The target was the lysozyme inhibitor LprI N-terminal domain-containing protein from Azospirillum, possibly a single domain of it: MLESLSRRSILAGASAVALAGPVSADAADPFGAAIASLEGRAPAAGPDPVLSLCAHWREVDAKCEGANKRVDAHWNELEQAGLTHDEIQRDPIQRVMWDETYRWSAEVDAAESVICSTPAATPAGILAKLEVWKQTSEALVGDCLLVVSAIEDLRRLVHGDAGPAADEGRAAA

The starting design was a 65-residue minibinder: PSKEELKEMARKARAKYRALKAEVEEFLEAAEKNPDKFKELIFILKRLRNEFSPRIDFLEKVINA

A model of the two together, with the target as the first chain:
């Protein structure tokens, strides 16, 4: 309860400001407009595997969020029924619902790990990593691996090396 | 978690964000040597840099509470 509330409050406050941000042609999605600009600059963006990985992350994150909301709702029902804190913590249904949140949290962590270990080939892939990072509440107190991964990808693109073309030809290298 | 444990977690996170902010600023400096080539990436870098400062400020409040 404390962990999910704290993370989401922080991200919600920041994201409202970001959505009102600097873009532009269609104000509905400023990151979408930035991505479209980058794709117009880049050679035809073939499928960057990071994009599907981030979409998968969003699916699992939505399931995790749903599970957390069900846990909170059930806790509130038990409180309104007059159960004490200790009684709620021992409630068998509450415990099963907590176990579900743990399983989805592990799936979210696994999806994040795959994103972190997959180099983005395009600016759109880098932005997708950063959008995932902004949606994770772990950015506050701990792990910034998504940002570190995105910065490494940006470093490769900024230095303008065609060197990754040789590495792409040797997928195992 | 105790109040002191939360403050220690916040100090570690603040250090990470300060280091990331510094790295992004170095990266921005390098990208701006070729601004026409990296125009959209420079835009992304500036927005990323702007994400760190409010997080650092919030963490400072937690540390000093």
């Amino acid at each position: 309860m404390l962990e999910s509330l704290s993370r989401r409050s922080i991200l919600a406050g920041a994201s409202a400001v970001a959505l009102a941000g600097p873009v532009s042609a269609d104000a509905a999605d400023p990151f979408g407009a930035a991505i479209a600009s980058l794709e117009g600059r880049a050679p035809a963006a073939g499928p960057d595997p990071v994009l599907s990985l981030c979409a998968h992350w969003r699916e699992v994150d939505a399931k995790c969020e749903g599970a957390n909301k069900r846990v909170d709702a059930h806790w509130n029902e038990l409180e309104q029924a007059g159960l004490t804190h200790d009684e709620i913590q021992r409630d068998p249904i509450q415990r099963v619902m907590w176990d579900e949140t743990y399983r989805w949290s592990a799936e979210v962590d696994a999806a994040e790990s795959v994103i972190c270990s997959t180099p983005a080939a395009t600016p759109a892939g880098i932005l997708a990593k950063l959008e995932v990072w902004k949606q994770t509440s772990e950015a506050l107190v701990g792990d910034c691996l998504l940002v570190v991964s995105a910065i490494e990808d940006l470093r490769r693109l900024v230095h303008g090396d065609a060197g990754p073309a040789a590495d792409e030809g040797r997928a195992a290298a | 978690p105790s109040k002191e444990e939360l403050k220690e977690m916040a100090r570690k996170a603040r250090a990470k964000y300060r280091a990331l902010k510094a790295e992004v600023e170095e990266f921005l400096e390098a990208a701006e040597k070729n601004p026409d080539k990296f125009k959209e990436l420079i835009f992304i870098l500036k927005r990323l840099r702007n994400e760190f400062s409010p997080r650092i400020d919030f963490l400072e409040k937690v540390i000093n509470a």

The site was a largely hydrophobic surface formed by two target helices, one carrying Leu130 and Trp133 and the other Val147, Ile151 and Val158, together with the connecting loop around Leu140. The binder's first helix ran from that loop along to target Val158, while its second helix covered target Trp133. Two salt bridges flanked the packing, joining binder Glu23 to target Arg155 and binder Glu51 to target Lys134. All structures and binding changes described here are computational predictions, not experimental observations.

The first variant, p.Leu41Ile + p.Glu51Tyr, altered the binder's second helix. Leu41 only grazed target Leu154, whereas Glu51 lay against target Trp133 and Lys134 and paired with the lysine's charge. The variant ranked lower than the starting design and gave no reliable pose. Loss of the salt bridge was a plausible cost, although the two substitutions could not be separated here.

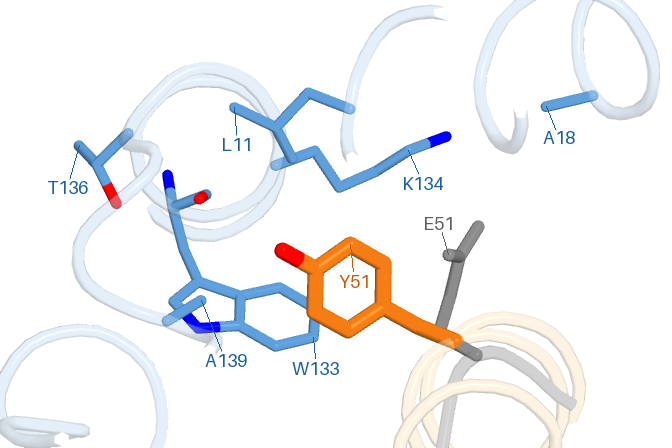
Binder p.Glu51Tyr near target Trp133 and Lys134, with the old side chain in gray, the new one in orange and target residues in blue. Here and below, any dashes link polar atoms that lie close in one sampled model; the text counts only contacts that most of the models share.

In the first helix, p.Lys16Met replaced a lysine that rested on target Gly142 and hydrogen-bonded to its backbone. The result was a poorer predicted binder, which could not be placed with confidence. Methionine has much of lysine's reach but cannot donate that bond, so it may have given up a loop contact without supplying anything in return.

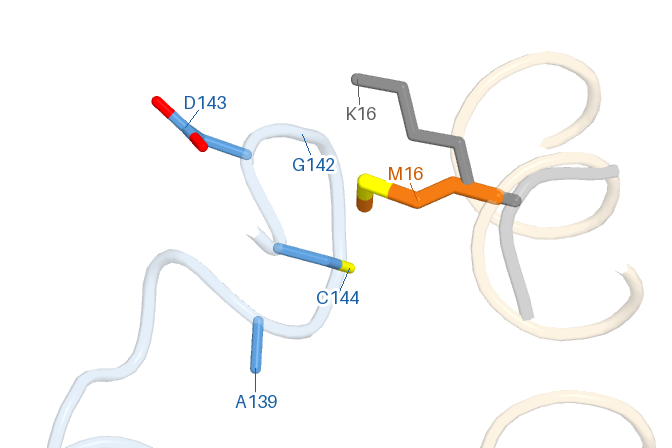
Binder p.Lys16Met beside target Gly142, Asp143 and Cys144.

Next, p.Glu51Tyr was made alone, again removing the binder carboxylate beside target Trp133 and Lys134. It was predicted to destabilize the complex greatly. No dependable pose emerged, but a bulky neutral ring presumably suited the lysine's neighborhood less well than a flexible acid. This substitution was therefore sufficient for a loss, though why the earlier pairing fared less badly was unclear.

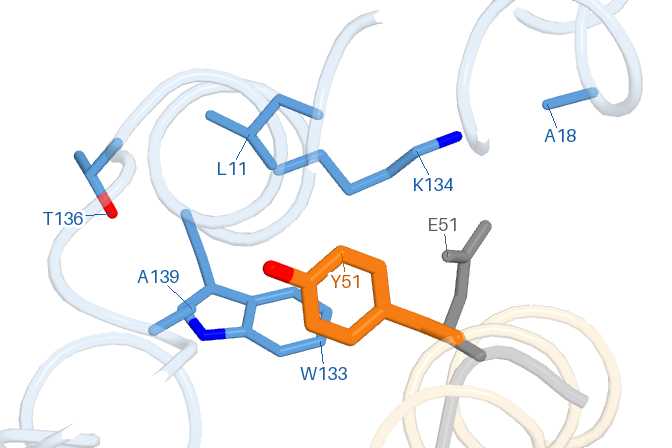
Binder p.Glu51Tyr with target Trp133, Lys134, Thr136 and Ala139.

The substitution p.Leu20Phe enlarged a first-helix residue that sat against target Cys144 and Val147. The ranking hardly moved, and the parent sequence was retained. The ring kept both contacts and added target Val148 and Ile151, while a shift in pose brought binder Leu41 to target Ile35 and binder Phe43 to target Leu127. There seemed to be room for a larger hydrophobe, but no net reward.

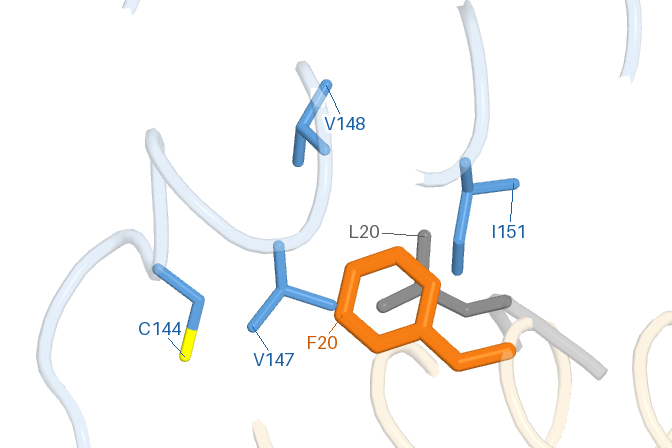
Binder p.Leu20Phe among target Cys144, Val147, Val148 and Ile151.

With p.Tyr17Trp + p.Glu40Gln, both binder helices changed. Tyr17 had nestled among target Trp133, Leu140 and Cys144, hydrogen-bonding to the backbone of target Ala139, while Glu40 scarcely reached target Ser37. This variant ranked lower, and its placement was uncertain. Tryptophan might have fitted the loop poorly, being broader and lacking the hydroxyl, but a contribution from the glutamine could not be excluded.

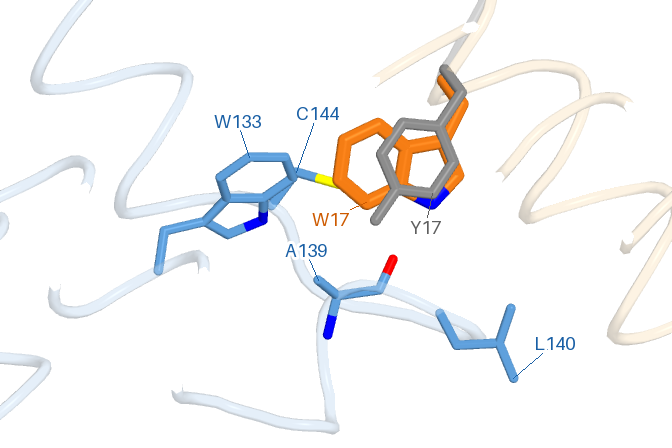
Binder p.Tyr17Trp with target Trp133, Ala139, Leu140 and Cys144.

The pair p.Tyr17Ser + p.Phe38Gln exchanged the same loop-facing tyrosine along with a second-helix phenylalanine that touched target Val158. It was predicted to destabilize the complex, and no trustworthy contacts could be assigned. Smaller polar side chains probably gave up aromatic packing in two separate parts of the site, with the share of each unknown.

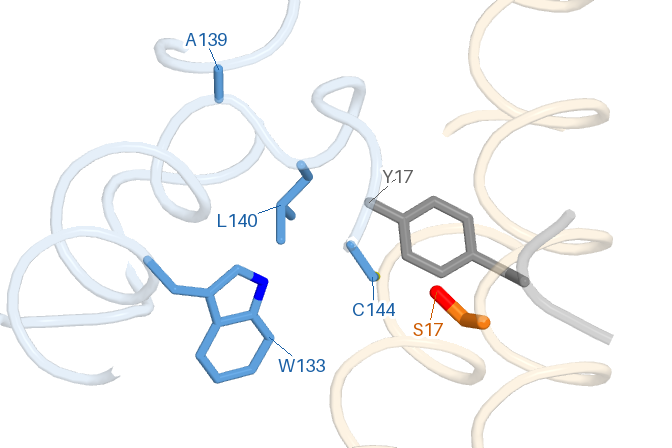
Binder p.Tyr17Ser near target Trp133, Ala139, Leu140 and Cys144.

In the binder's second helix, p.Phe52Asp replaced a ring lying against target Trp133 and Val147. This was a far poorer predicted binder, without a convincing pose. Aspartate would both leave space unfilled and bring a charge against a nonpolar surface, where shedding its water is expensive.

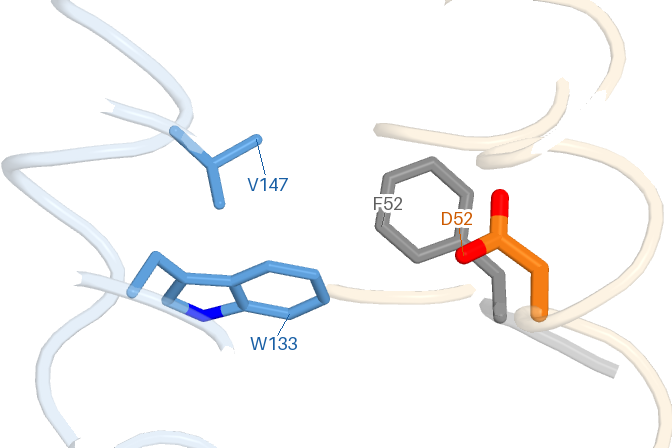
Binder p.Phe52Asp opposite target Trp133 and Val147.

The variant p.Leu20Ile + p.Glu51Trp changed the binder leucine on target Cys144 and Val147 and the glutamate paired with target Lys134. It ranked below the parent sequence, and its binding geometry remained unresolved. The result agreed with the idea that an aromatic ring was a poor replacement for binder Glu51, although the β-branched isoleucine could also have mattered.

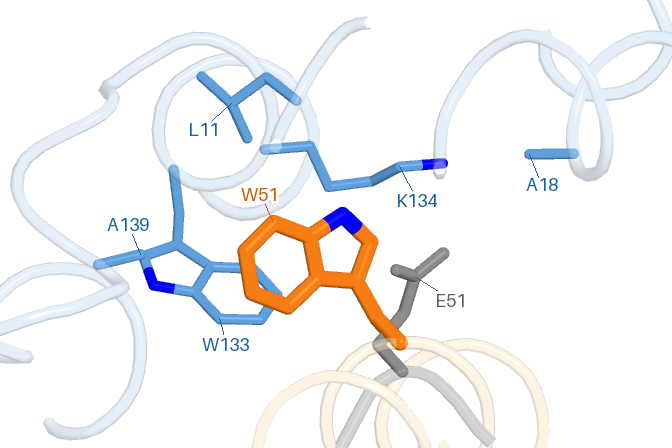
Binder p.Glu51Trp beside target Trp133, Lys134 and Ala139.

Toward the binder's C terminus came p.Pro54His + p.Leu59Ala. Pro54 had no persistent contact with the target, and Leu59 just brushed target Leu140. The pair was predicted to stabilize the complex and became the parent sequence. Neither new residue engaged the target more than its predecessor, but the pose shifted. Binder Ala13, Arg47 and Phe58 gained contacts with target Leu140, Pro30 and Ala139, respectively, while binder Leu20 left target Val147. Proline interrupts helical hydrogen bonding, so its removal may have let the second helix settle differently, though neither substitution was tested alone.

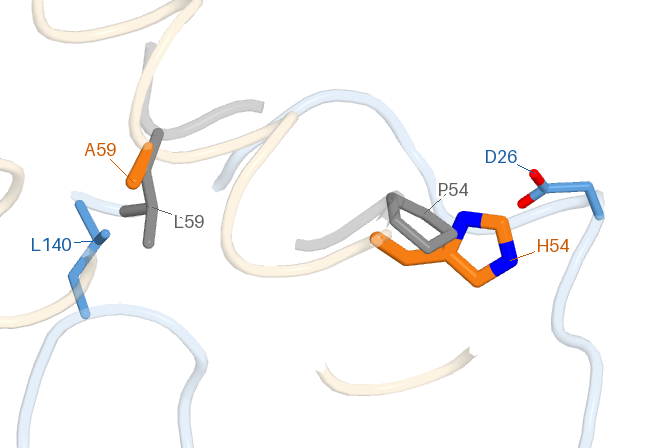
Binder p.Pro54His + p.Leu59Ala with target Asp26 and Leu140.

On this background, p.Lys16Ser shortened the binder lysine, which still bonded to the backbone of target Gly142 and now leaned on target Cys144. The variant ranked far lower and could not be positioned reliably. Serine was probably too short to provide either the hydrogen bond or compensating packing against the loop.

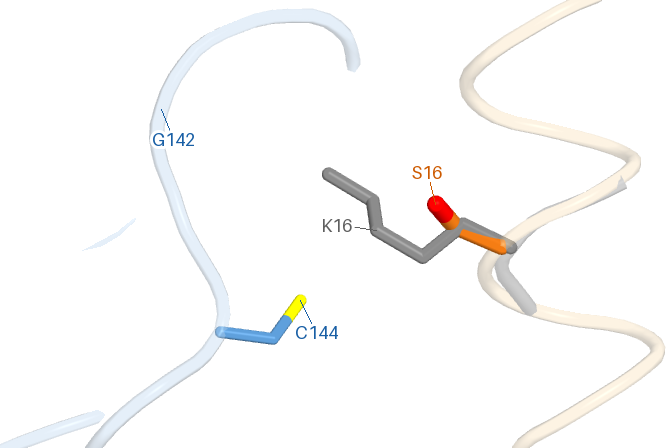
Binder p.Lys16Ser near target Gly142 and Cys144.

The substitution p.Phe43Leu trimmed a second-helix side chain that rested on target Ala34. It gave a better predicted binder and was carried forward. The leucine itself only skimmed target Ser37, but binder Ile44 gained target Pro123 and binder Leu45 gained target Leu154. The benefit thus looked indirect, with less bulk at the rim perhaps allowing neighboring residues to seat more closely.

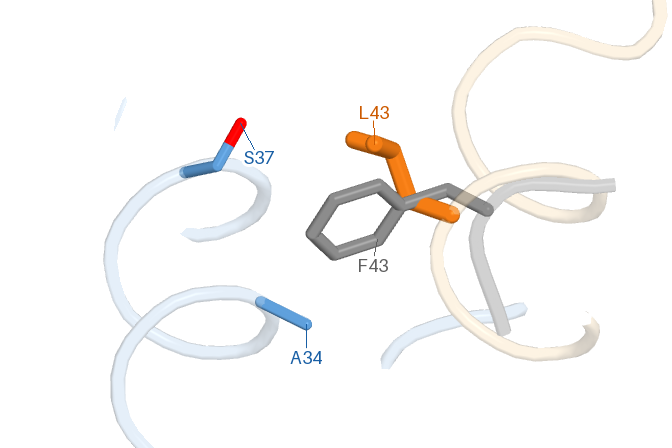
Binder p.Phe43Leu beside target Ala34 and Ser37.

Early in the first helix, p.Ala10Leu enlarged a binder residue in glancing contact with target Leu140. It was predicted to destabilize the complex severely. The leucine made no more of that contact, and although binder Tyr17 gained interactions with the target loop, distant packing disappeared: binder Ile44 lost target Pro123 and Leu154, and binder Leu45 also lost target Leu154. Extra bulk at one end may have levered the other end away.

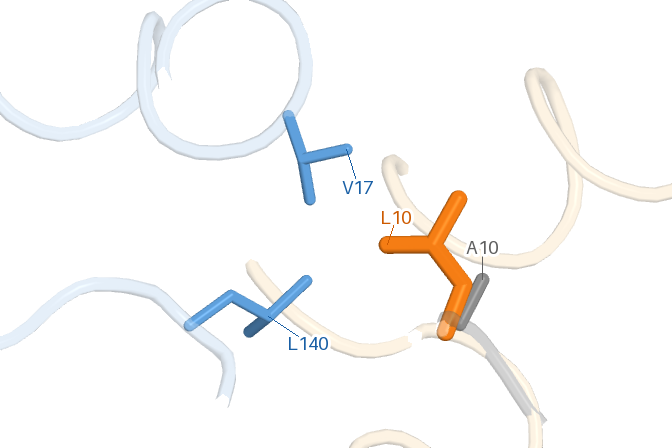
Binder p.Ala10Leu with target Val17 and Leu140.

Farther along that helix, p.Phe27Ile replaced a ring then lying on target Ile151 and Arg155. This variant ranked far higher and became the parent sequence. Isoleucine kept target Arg155 and reached target Val158, while binder Leu20 took up a contact with target Ile151 and binder Glu23 lost one. A compact branched hydrophobe probably fitted this target helix better, although such modest contact changes did not fully explain the size of the gain.

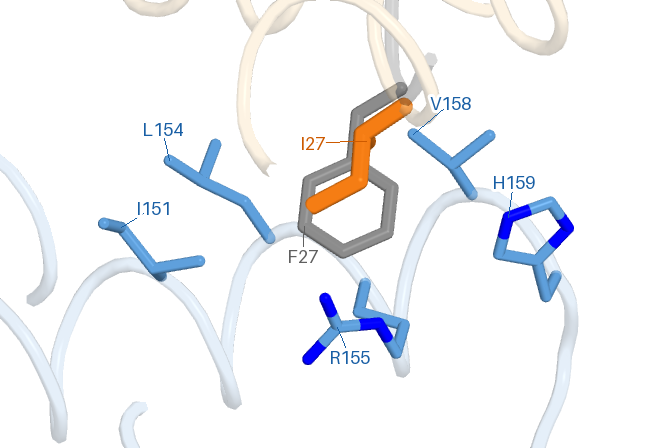
Binder p.Phe27Ile among target Ile151, Leu154, Arg155 and Val158.

With p.Lys16Trp, an indole replaced the binder lysine that engaged target Gly142 and Cys144. Predicted binding was essentially unchanged, so lysine stayed. Tryptophan lay across target Gly142 and Asp143 without the hydrogen bond. Elsewhere, binder Leu48 gained target Trp133, while binder Met9 and Leu20 lost target Val141 and Cys144, respectively. The bond was evidently dispensable here, perhaps because a broad ring offered packing that methionine and serine had not in earlier backgrounds.

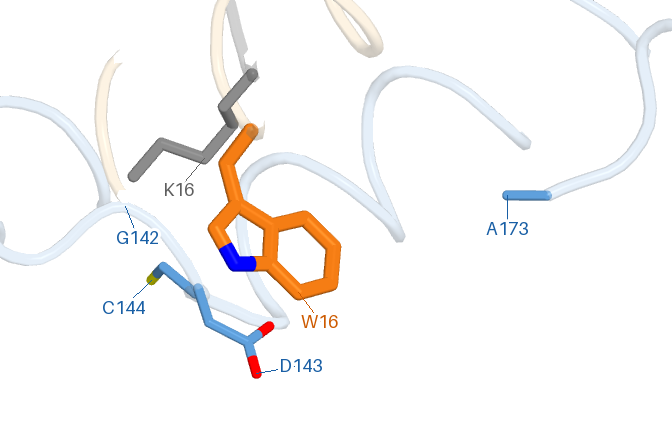
Binder p.Lys16Trp beside target Gly142, Asp143 and Cys144.

The pair p.Leu6Phe + p.Val24Ile enlarged two first-helix residues. Binder Leu6 lightly touched target Leu19 and Leu140, and binder Val24 sat on target Ile151. The variant ranked about level with the parent sequence and was not kept. Phenylalanine found no lasting contact and isoleucine simply retained target Ile151, so the added bulk apparently went unused.

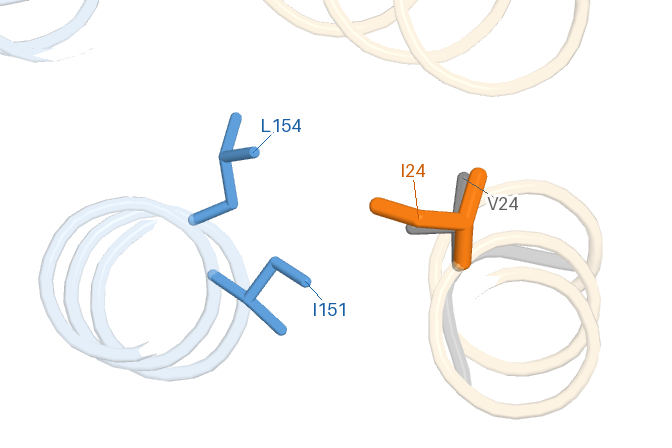
Binder p.Val24Ile opposite target Ile151 and Leu154.

In p.Leu6Phe + p.Leu41Tyr, the same peripheral substitution accompanied replacement of a binder leucine lodged against target Pro123, Leu154 and Leu157. This was neither a better nor a poorer predicted binder, and the parent sequence stood. Phe6 again lacked a steady partner, while Tyr41 kept the leucine's contacts and added target Ile126 and Val158. Binder Ile27 also reached target Leu154, and binder Glu51 regained its salt bridge to target Lys134. Why these additions brought no benefit was not evident from the contacts.

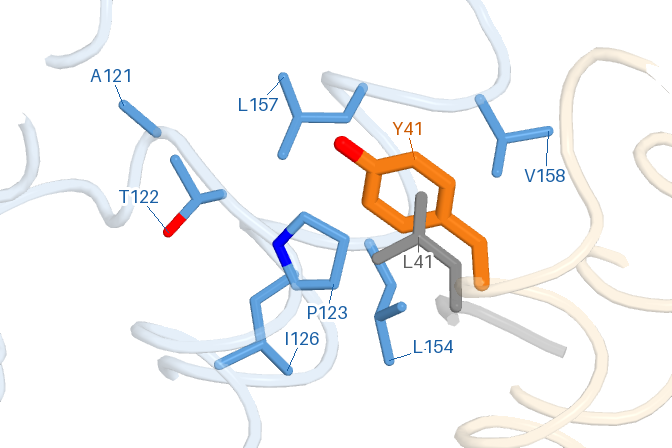
Binder p.Leu41Tyr among target Pro123, Ile126, Leu154, Leu157 and Val158.

The substitution p.Phe52Met exchanged the binder ring that by now touched target Trp133, Val147 and Ile151. The predicted stability of the complex stayed about the same, and phenylalanine was retained. Methionine held only target Trp133, while binder Ile27 picked up target Leu154. Set beside the aspartate result, this suggested that the position needed nonpolar bulk more than aromaticity.

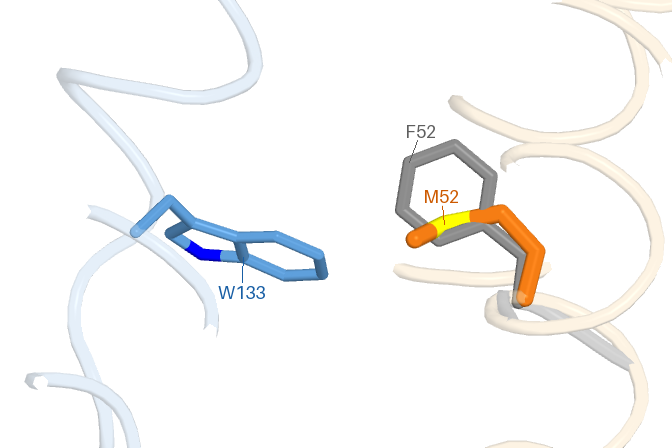
Binder p.Phe52Met next to target Trp133.

The variant p.Leu6Phe + p.Arg55Lys changed the marginal binder Leu6 together with an arginine that lay on target Trp133 and hydrogen-bonded to target Ser137. It ranked much like the parent sequence and was not adopted. Phe6 remained unengaged, while lysine kept target Trp133 and bonded to the backbone of target Ala139. Binder Tyr17 gave up that alanine for target Cys144, binder Ala59 gained target Leu140, and binder Met9 lost target Val141. The exchanges around the loop appeared roughly to cancel.

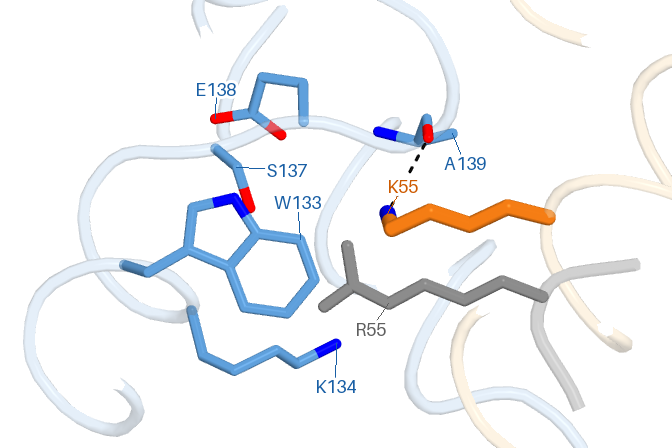
Binder p.Arg55Lys with target Trp133, Ser137 and Ala139.

The best design carried p.Phe27Ile + p.Phe43Leu + p.Pro54His + p.Leu59Ala, ranked far higher than the start and had a confidently predicted interface.

Its sequence was: PSKEELKEMARKARAKYRALKAEVEEILEAAEKNPDKFKELILILKRLRNEFSHRIDFAEKVINA

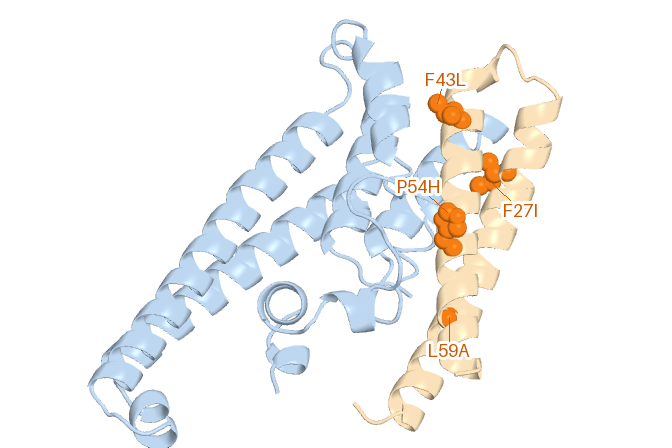
The whole final complex, with the target in pale blue, the binder in pale orange and side chains differing from the start as orange spheres.

Overall, the predictions favored a well-fitted hydrophobic face with polar contacts along its edges. Binder Leu20, Val24, Leu48 and Phe52 gathered around target Ile151, while binder Leu41, Ile44 and Leu45 surrounded target Leu154. Binder position 52 called for a substantial nonpolar side chain, either phenylalanine or methionine. Isoleucine at 27 and leucine at 43 were each preferred to phenylalanine, and histidine at 54 with alanine at 59 was favored as a pair over proline and leucine.

Near the target loop and Trp133, the predictions favored a binder with a small residue at 10, lysine or tryptophan at 16, and glutamate at 51, even though its salt bridge did not persist in every model. Keeping binder Tyr17, and a long basic residue at 55, was supported only by combined variants. The binder choices to avoid were aspartate at 52, aromatic rings at 51, methionine or serine at 16, and added bulk at 10. Larger rings at 20 or 41 touched more of the target without improving predicted binding, so how the two helices were seated appeared to matter more than how far any one side chain reached.